The target is a transglycosylase SLT domain-containing protein.

Target sequence: MRLLAFLLLLLPGTVLAQPSPMALCRAAIASAEREYGLPAGLLAAIGRVESGRRDPVTGETGPYPWTMNAEGAGKYFPGKAEAVAEVRQLRAGGMRIIDVGCMQINLHHHPNAFSSIEEAFDPMANARYAARFLSELKAASGDWMTAAGHYHSHTPSRAEAYRAQVALRWPEEQRQAGSAPAWQPGWSNTPRPPAMGAPVTASLAGMSIRSAPPPTIIRSPGAMAEGERGRGLDAYRAMAIPLATGPSPSLLRGLPGVRG

Starting nanobody, numbered sequentially along the chain: EVQLVESGGGLVQAGGSLRLSCAASGFTFPIRLTTWYRQAPGKEREWVAAITDGGKTFYADSVKGRFTISRDNSKNTVYLQMNSLKPEDTAVYYCNVLTEDEYGGTQYYWGQGTQVTVSS

Here is the predicted structure of the unmutated complex.
Amino acid sequence: MRLLAFLLLLLPGTVLAQPSPMALCRAAIASAEREYGLPAGLLAAIGRVESGRRDPVTGETGPYPWTMNAEGAGKYFPGKAEAVAEVRQLRAGGMRIIDVGCMQINLHHHPNAFSSIEEAFDPMANARYAARFLSELKAASGDWMTAAGHYHSHTPSRAEAYRAQVALRWPEEQRQAGSAPAWQPGWSNTPRPPAMGAPVTASLAGMSIRSAPPPTIIRSPGAMAEGERGRGLDAYRAMAIPLATGPSPSLLRGLPGVRG
Amino acid sequence: EVQLVESGGGLVQAGGSLRLSCAASGFTFPIRLTTWYRQAPGKEREWVAAITDGGKTFYADSVKGRFTISRDNSKNTVYLQMNSLKPEDTAVYYCNVLTEDEYGGTQYYWGQGTQVTVSS
């Protein structure tokens, strides 16, 4: 009789590495697209317009969750904690027009979207709110590309400009939609339900993600002062912001940097 | 050195035509989108038309059917054909290009502008 000794292999506890920040946005956006029945890649294309950047390791371009824009001054951060701390400090100093996260949701114009700044930066909460908002814009307009334009602005010129930027990116995001990683519930630090208790109303349908953007100083490489040349995130964020509102003498003095 | 050179502006009578050109040079990253904007004195800058690197075109309602945006990749030049011009089309016309930089960030570049004046 041969005694078979069963070796009990002690499996080491698996430590799952957290995905890259960009992969968090991609997973959250893909999940939100499915949840709200959005066209594949549309919300992802909007996310690239809003917070898009290149991963320095992989070379891939995608939305980035630790992204903030305060009155036209955009920044990205290495982590969630740094981004949250900056927004908290700016709000304590009286700043109100701040866009946050994968989908750049304006905290002033969407005051009930999140229960905290931490939740606003959470990729799933951020993407889910944006997906609901886009769905309501579609229901109001009847057209996905019109809804994509209205995501940014209800001013026709600005909506059309934004729509062109989304359309530029959408075919690539459609091809990638089926290969986005599945969202894992443990990737969220804020498991609480959204603070949004009210049913959707016409007030959300009449809003844009940035309903009252500040005047924008448009930069020109041919006429800019040397010290006003493009800042990485700030340069591309400036073009994602609506065109300047109302006449300004500074626009007639040549080029941006008017606020010296 | 990155350059955008607009040309083809001028004075024209109402109902006339002009063709604007935007010649791009010195870009190390592909131009993804080219857009024409215009600005009349005392007014905010207005989006007019755009063309993607894939050739998809977009127009503001105020110019649709009168203006045509096109691209010649061999010359790295974008055109705005403006027909049936109206006094309301009087503005400085700006070319804008969108690229993605080495960090994957969107970069925008502007030309100096070209004056279009439509007399009644």
């Amino acid at each position: 009789m041969r005694l078979l000794a069963f070796l009990l292999l002690l499996l080491p506890g698996t430590v799952l590495a957290q995905p890259s920040p960009m992969a968090l946005c991609r997973a959250a956006i893909a999940s939100a697209e499915r949840e709200y029945g959005l066209p594949a890649g549309l919300l992802a294309a909007i996310g690239r317009v809003e917070s898009g950047r290149r991963d320095p390791v992989t070379g891939e371009t995608g939305p980035y969750p630790w992204t903030m824009n305060a009155e036209g001054a955009g920044k990205y951060f290495p982590g969630k904690a740094e981004a949250v701390a900056e927004v908290r400090q700016l709000r304590a100093g009286g700043m109100r027009i701040i866009d946050v996260g994968c989908m750049q949701i304006n905290l002033h114009h969407h005051p009930n979207a999140f229960s905290s700044i931490e939740e606003a930066f959470d990729p799933m909460a951020n993407a889910r709110y944006a997906a609901r908002f886009l769905s309501e814009l579609k229901a109001a307009s009847g057209d996905w590309m019109t809804a994509a334009g209205h995501y940014h602005s209800h001013t026709p010129s600005r909506a059309e400009a934004y729509r062109a930027q989304v359309a530029l990116r959408w075919p690539e995001e459609q091809r990638q939609a089926g290969s986005a990683p599945a969202w894992q519930p443990g990737w969220s630090n804020t498991p609480r339900p959204p603070a949004m208790g009210a049913p959707v109303t016409a007030s959300l349908a009449g809003m844009s993600i940035r309903s009252a953007p500040p005047p924008t100083i448009i930069r020109s490489p041919g006429a800019m002062a040397e010290g006003e040349r493009g800042r990485g995130l700030d340069a591309y964020r400036a073009m994602a912001i609506p065109l300047a509102t109302g006449p300004s003498p500074s626009l007639l003095r040549g080029l941006p940097g008017v606020r010296g | 050195e990155v350059q955008l050179v607009e040309s083809g502006g001028g004075l024209v009578q109402a109902g006339g035509s002009l063709r604007l050109s935007c010649a791009a040079s010195g870009f190390t990253f592909p131009i993804r989108l080219t857009t024409w904007y215009r600005q009349a004195p005392g007014k905010e800058r207005e989006w007019v038309a755009a063309i993607t690197d894939g050739g998809k075109t977009f127009y503001a309602d105020s110019v649709k059917g009168r203006f045509t945006i096109s691209r010649d990749n061999s010359k790295n030049t974008v055109y705005l054909q403006m027909n049936s011009l109206k006094p309301e089309d009087t503005a400085v016309y700006y070319c804008n290009v969108l690229t993605e930089d080495e960090y994957g960030g969107t970069q925008y570049y502007w030309g100096q502008g070209t004056q279009v004046t439509v007399s009644s």

All structures and outcomes here are computed rather than measured, with each verdict resting on a predicted interface score.

## Variant 1: E100Y

Q: What does E100Y, in the binder's CDR3, do to the starting design?

A: It is expected to reduce affinity greatly. E100 forms a salt bridge with target R48, whereas the variant cannot be placed with confidence. Lost charge or added bulk could be responsible. The starting design remains the reference, the best design so far.

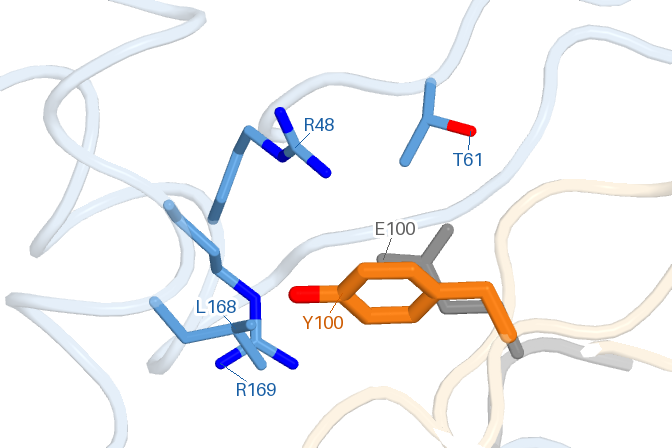
E100Y overlaid on the reference pose, with the old side chain gray, the new one orange and target R48, T61, L168 and R169 blue. Dashes in these pictures mark polar contacts in a single prediction; the description keeps to bonds found in a majority of the models.

## Variant 2: L33F

Q: How does L33F in CDR1 fare?

A: Computed binding drops sharply. L33 rests against target A164 and Q165, and with phenylalanine no reliable pose emerges. The ring may fit poorly against this helix.

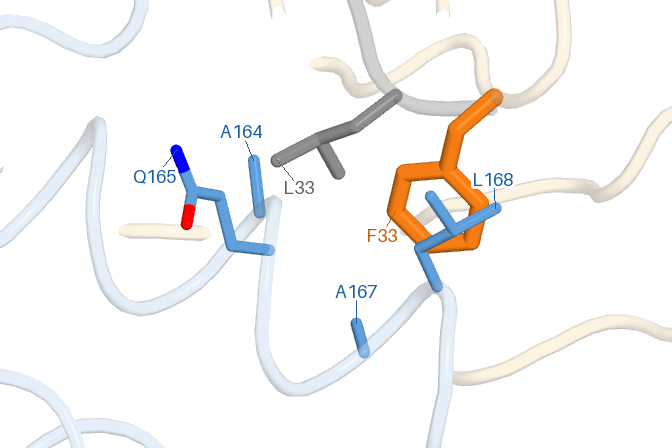
L33F beside target A164, Q165, A167 and L168.

## Variant 3: G105L

Q: What follows from G105L in CDR3?

A: The variant is predicted to bind better and becomes the reference. Glycine only grazes target G52 and Y236, while leucine, in a shifted pose, packs against target R53, Y76 and I217. The added side chain probably buries surface that glycine cannot reach.

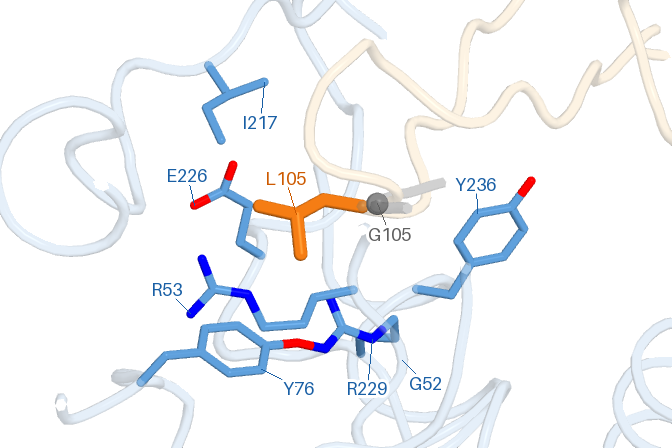
G105L among target residues including G52, R53, Y76, I217 and Y236.

## Variant 4: Y103T

Q: With L105 in place, what does Y103T in CDR3 do?

A: It is inferior by the score. Either residue makes a backbone-to-backbone hydrogen bond with target R54, so that contact does not explain the decline. The binder docks differently, suggesting that tyrosine helps orient the loop.

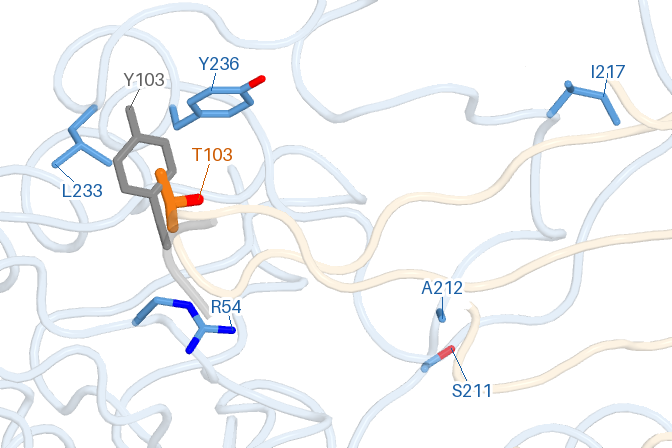
Y103T with target residues including R54, I217, L233 and Y236.

## Variant 5: Y108H

Q: How does Y108H in CDR3 compare with the reference?

A: It is expected to enhance affinity and is carried forward. Tyrosine hydrogen-bonds to target Q165 and lies against target M224, while histidine merely brushes Q165. These contacts do not account for the gain, which may come from the accompanying shift in pose.

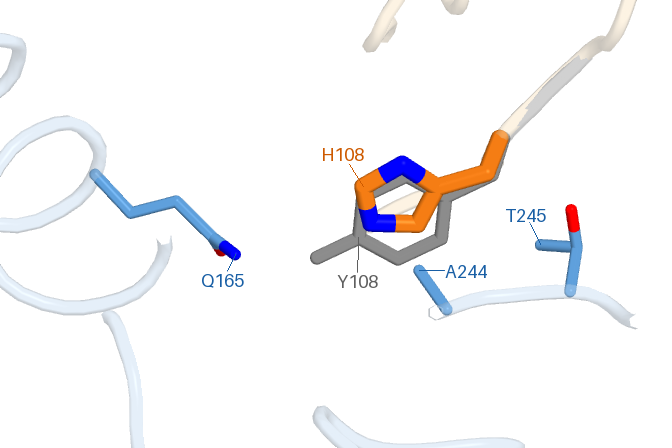
Y108H near target Q165, A244 and T245, with the old binder overlaid on the new pose.

## Variant 6: L33V

Q: What is the effect of L33V in CDR1?

A: The variant is predicted to bind far worse. Leucine's packing against target A164 gives way to an uncertain pose. Valine is also hydrophobic, so the side chain's shape seems to matter.

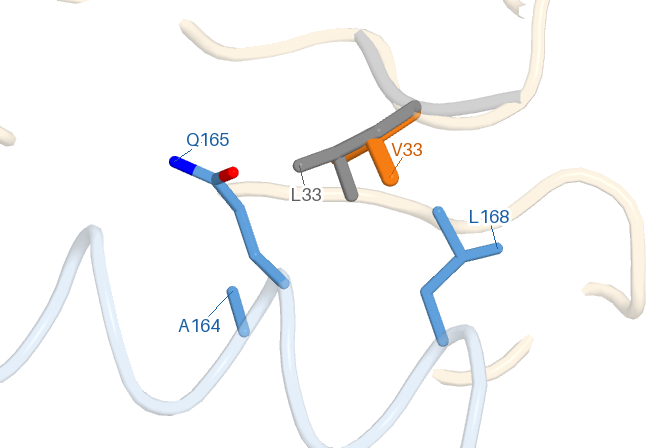
L33V on the reference pose, beside target A164, Q165 and L168.

## Variant 7: T52Y

Q: In CDR2, what does T52Y bring?

A: Computed binding falls steeply. T52 sits against target L168, and the variant has no dependable placement. A large aromatic ring may crowd a spot where compact threonine fits.

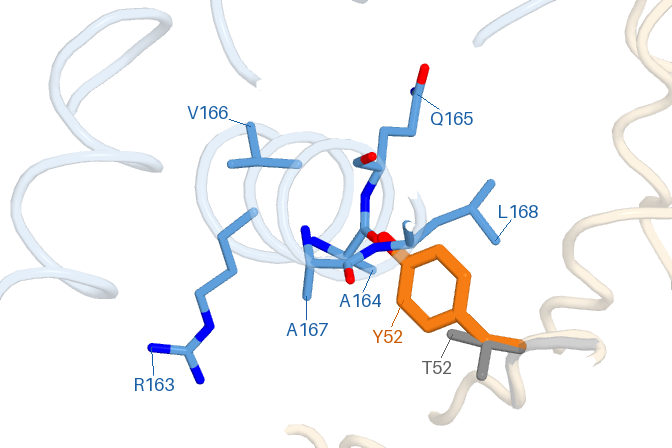
T52Y on the reference pose, along target R163 to L168.

## Variant 8: L33Y

Q: Where does L33Y in CDR1 rank?

A: By the score, it is far inferior. Leucine contacts target A164, but tyrosine leaves the docking uncertain. As with phenylalanine, a flat ring appears a poor substitute for leucine's shape.

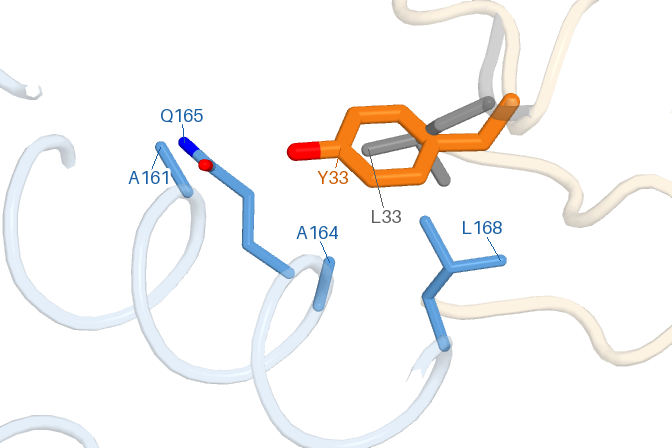
L33Y on the reference pose, near target A161, A164, Q165 and L168.

## Variant 9: D101G

Q: What happens with D101G in CDR3?

A: Computed binding goes down. D101 has a backbone hydrogen bond with target R54, which glycine hardly touches in the shifted pose. Aspartate may help hold the loop's conformation.

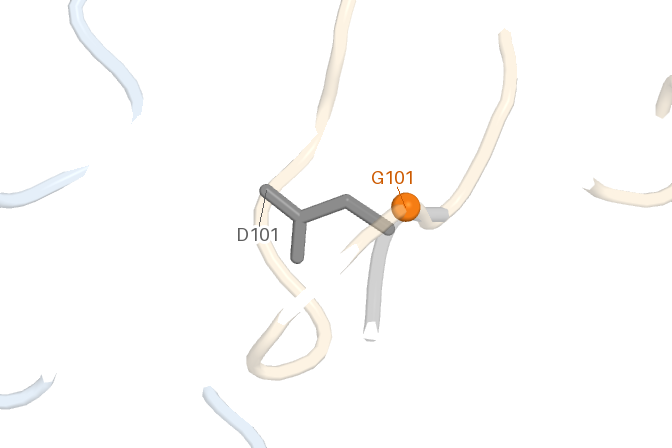
D101G with the old binder on the new pose and no target residue close enough to draw.

## Variant 10: F58M

Q: How does the CDR2 substitution F58M turn out?

A: It is superior by the score, and M58 joins L105 and H108 in the reference. Phenylalanine covers target A164 and A167, while methionine keeps only A164 as the pose shifts. A flexible chain may settle more easily against these small helix residues.

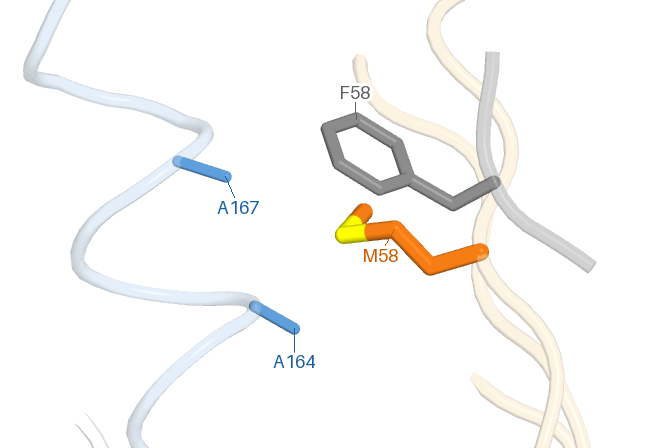
F58M beside target A164 and A167.

## Variant 11: L33P

Q: What does L33P in CDR1 do to this reference?

A: It is expected to reduce affinity severely. L33 still packs against target A164, whereas proline yields no trustworthy pose. Proline lacks leucine's reach and may also distort the backbone.

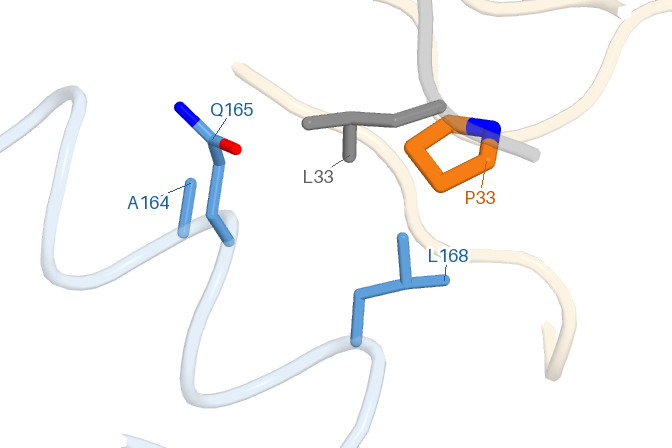
L33P on the reference pose, beside target A164, Q165 and L168.

## Variant 12: L33A

Q: How does L33A in CDR1 compare?

A: This variant is predicted to bind much worse. With leucine's contact to target A164 trimmed away, the binder cannot be placed reliably. Smaller and larger replacements alike do badly, suggesting a close steric fit for leucine.

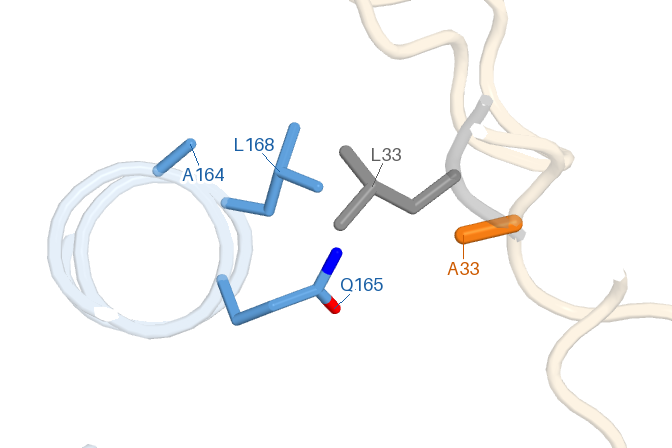
L33A beside target A164, Q165 and L168.

## Variant 13: D101Q

Q: What comes of D101Q in CDR3?

A: Computed binding goes down substantially. In this reference D101 only skims target R54, and glutamine makes no lasting contact. As the pose shifts, binder Y103 gains packing against target P56. However, binder L98 leaves target Q165, E100 loses a salt bridge to target R169, and E102 loses a backbone hydrogen bond to target R54. Aspartate again seems to organize the loop.

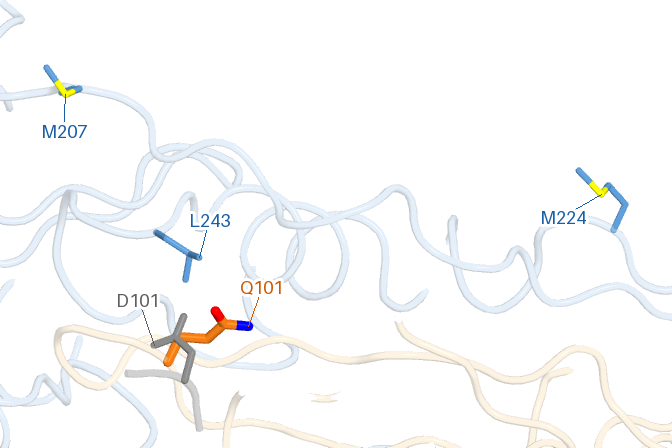
D101Q with target M207, M224 and L243.

## Variant 14: F29H

Q: What is the result of F29H in CDR1?

A: It is inferior by the score. Neither residue consistently touches the target, yet the pose moves. Binder Y103 gains contact with target P56, while E100 and T106 lose their salt bridge and hydrogen bond, respectively, to target R169. F29 may support the loops from within.

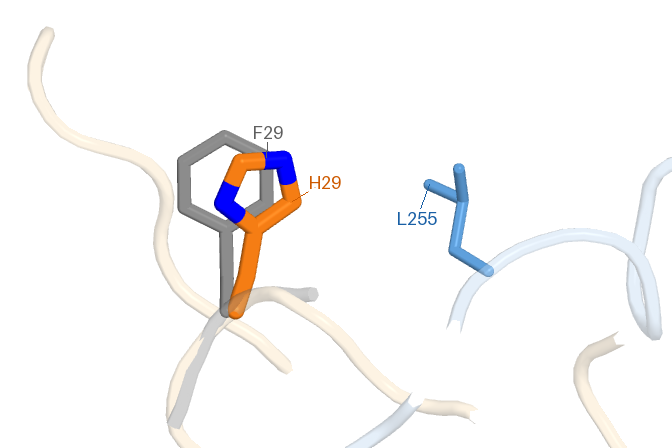
F29H near target L255, with the old binder on the new pose.

## Variant 15: R32L

Q: How does R32L in CDR1 fare?

A: It is predicted to bind worse. Leucine retains packing against target L168 and removes a positive charge close to target R48, which might seem helpful. The pose shifts, and the local contacts leave the decline unexplained.

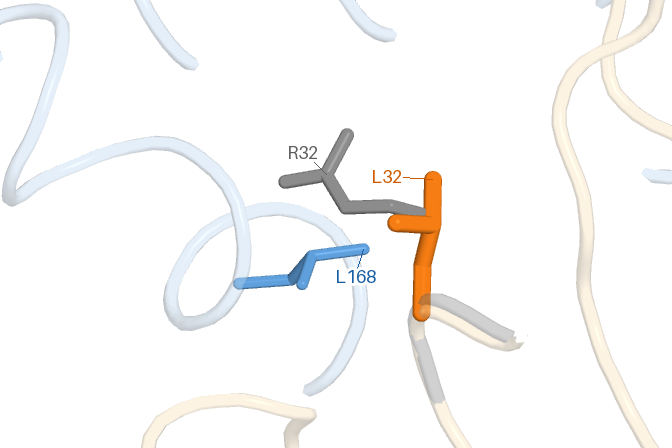
R32L beside target L168, with the old binder on the new pose.

## Variant 16: Y109V

Q: What does Y109V in CDR3 do?

A: It is expected to reduce affinity greatly. Neither side chain has a stable target contact, so the cause is unclear. Since the pose shifts, tyrosine may brace the base of CDR3.

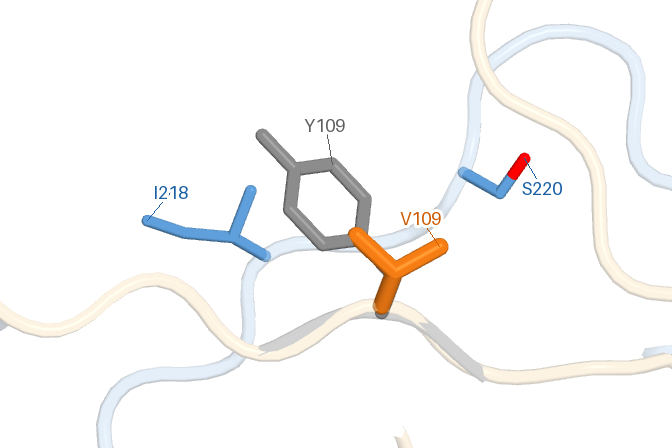
Y109V near target I218 and S220, with the old binder on the new pose.

## Variant 17: L98E

Q: Where does L98E in CDR3 rank?

A: It is far inferior by the score. Leucine packs against target Q165, while glutamate, in a shifted pose, hydrogen-bonds to Q165 and forms a salt bridge with target R169. These bonds may not repay the cost of stripping water from a carboxylate, especially with acidic binder E100 nearby.

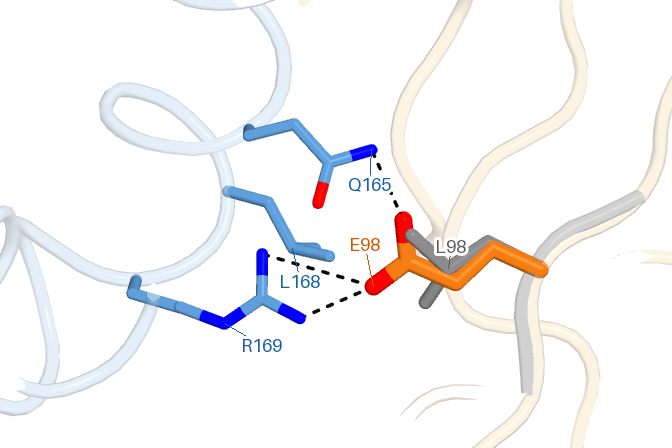
L98E beside target Q165, L168 and R169, with the old binder on the new pose.

## The resulting design

The best design is G105L+Y108H+F58M, which is predicted to bind far better than the start and has a confidently modelled interface.

Final sequence: EVQLVESGGGLVQAGGSLRLSCAASGFTFPIRLTTWYRQAPGKEREWVAAITDGGKTMYADSVKGRFTISRDNSKNTVYLQMNSLKPEDTAVYYCNVLTEDEYGLTQHYWGQGTQVTVSS

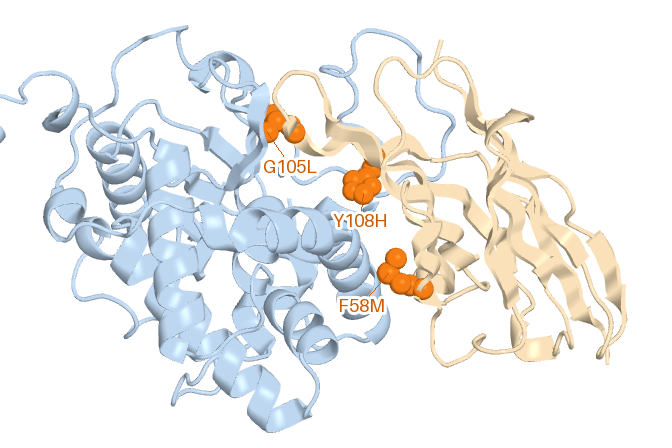
The whole final complex, with the target pale blue, the binder pale orange and the substituted side chains as orange spheres.

## What the predictions favor

Along the target helix bearing A164 and L168, the predictions favor closely fitted packing: binder L33 and flexible M58 against A164, compact T52 and the long R32 against L168, and nonpolar L98 against Q165. Binder W47 contacts target S157, E160 and A161, Y37 meets target Y236, and K56 meets target A167, though these binder positions are untested.

In CDR3, acidic E100 and the hydroxyl-bearing T106 engage target R169, while E102 and Y103 make backbone hydrogen bonds with target R54. Leucine is preferred to glycine at binder position 105, against target Y76, and histidine to tyrosine at 108.

The predictions disfavor resizing binder L33, putting tyrosine at 52 or 100, placing glutamate at 98, and making R32L or Y103T. They also favor keeping binder F29, D101 and Y109, which appear to matter despite little direct contact with the target.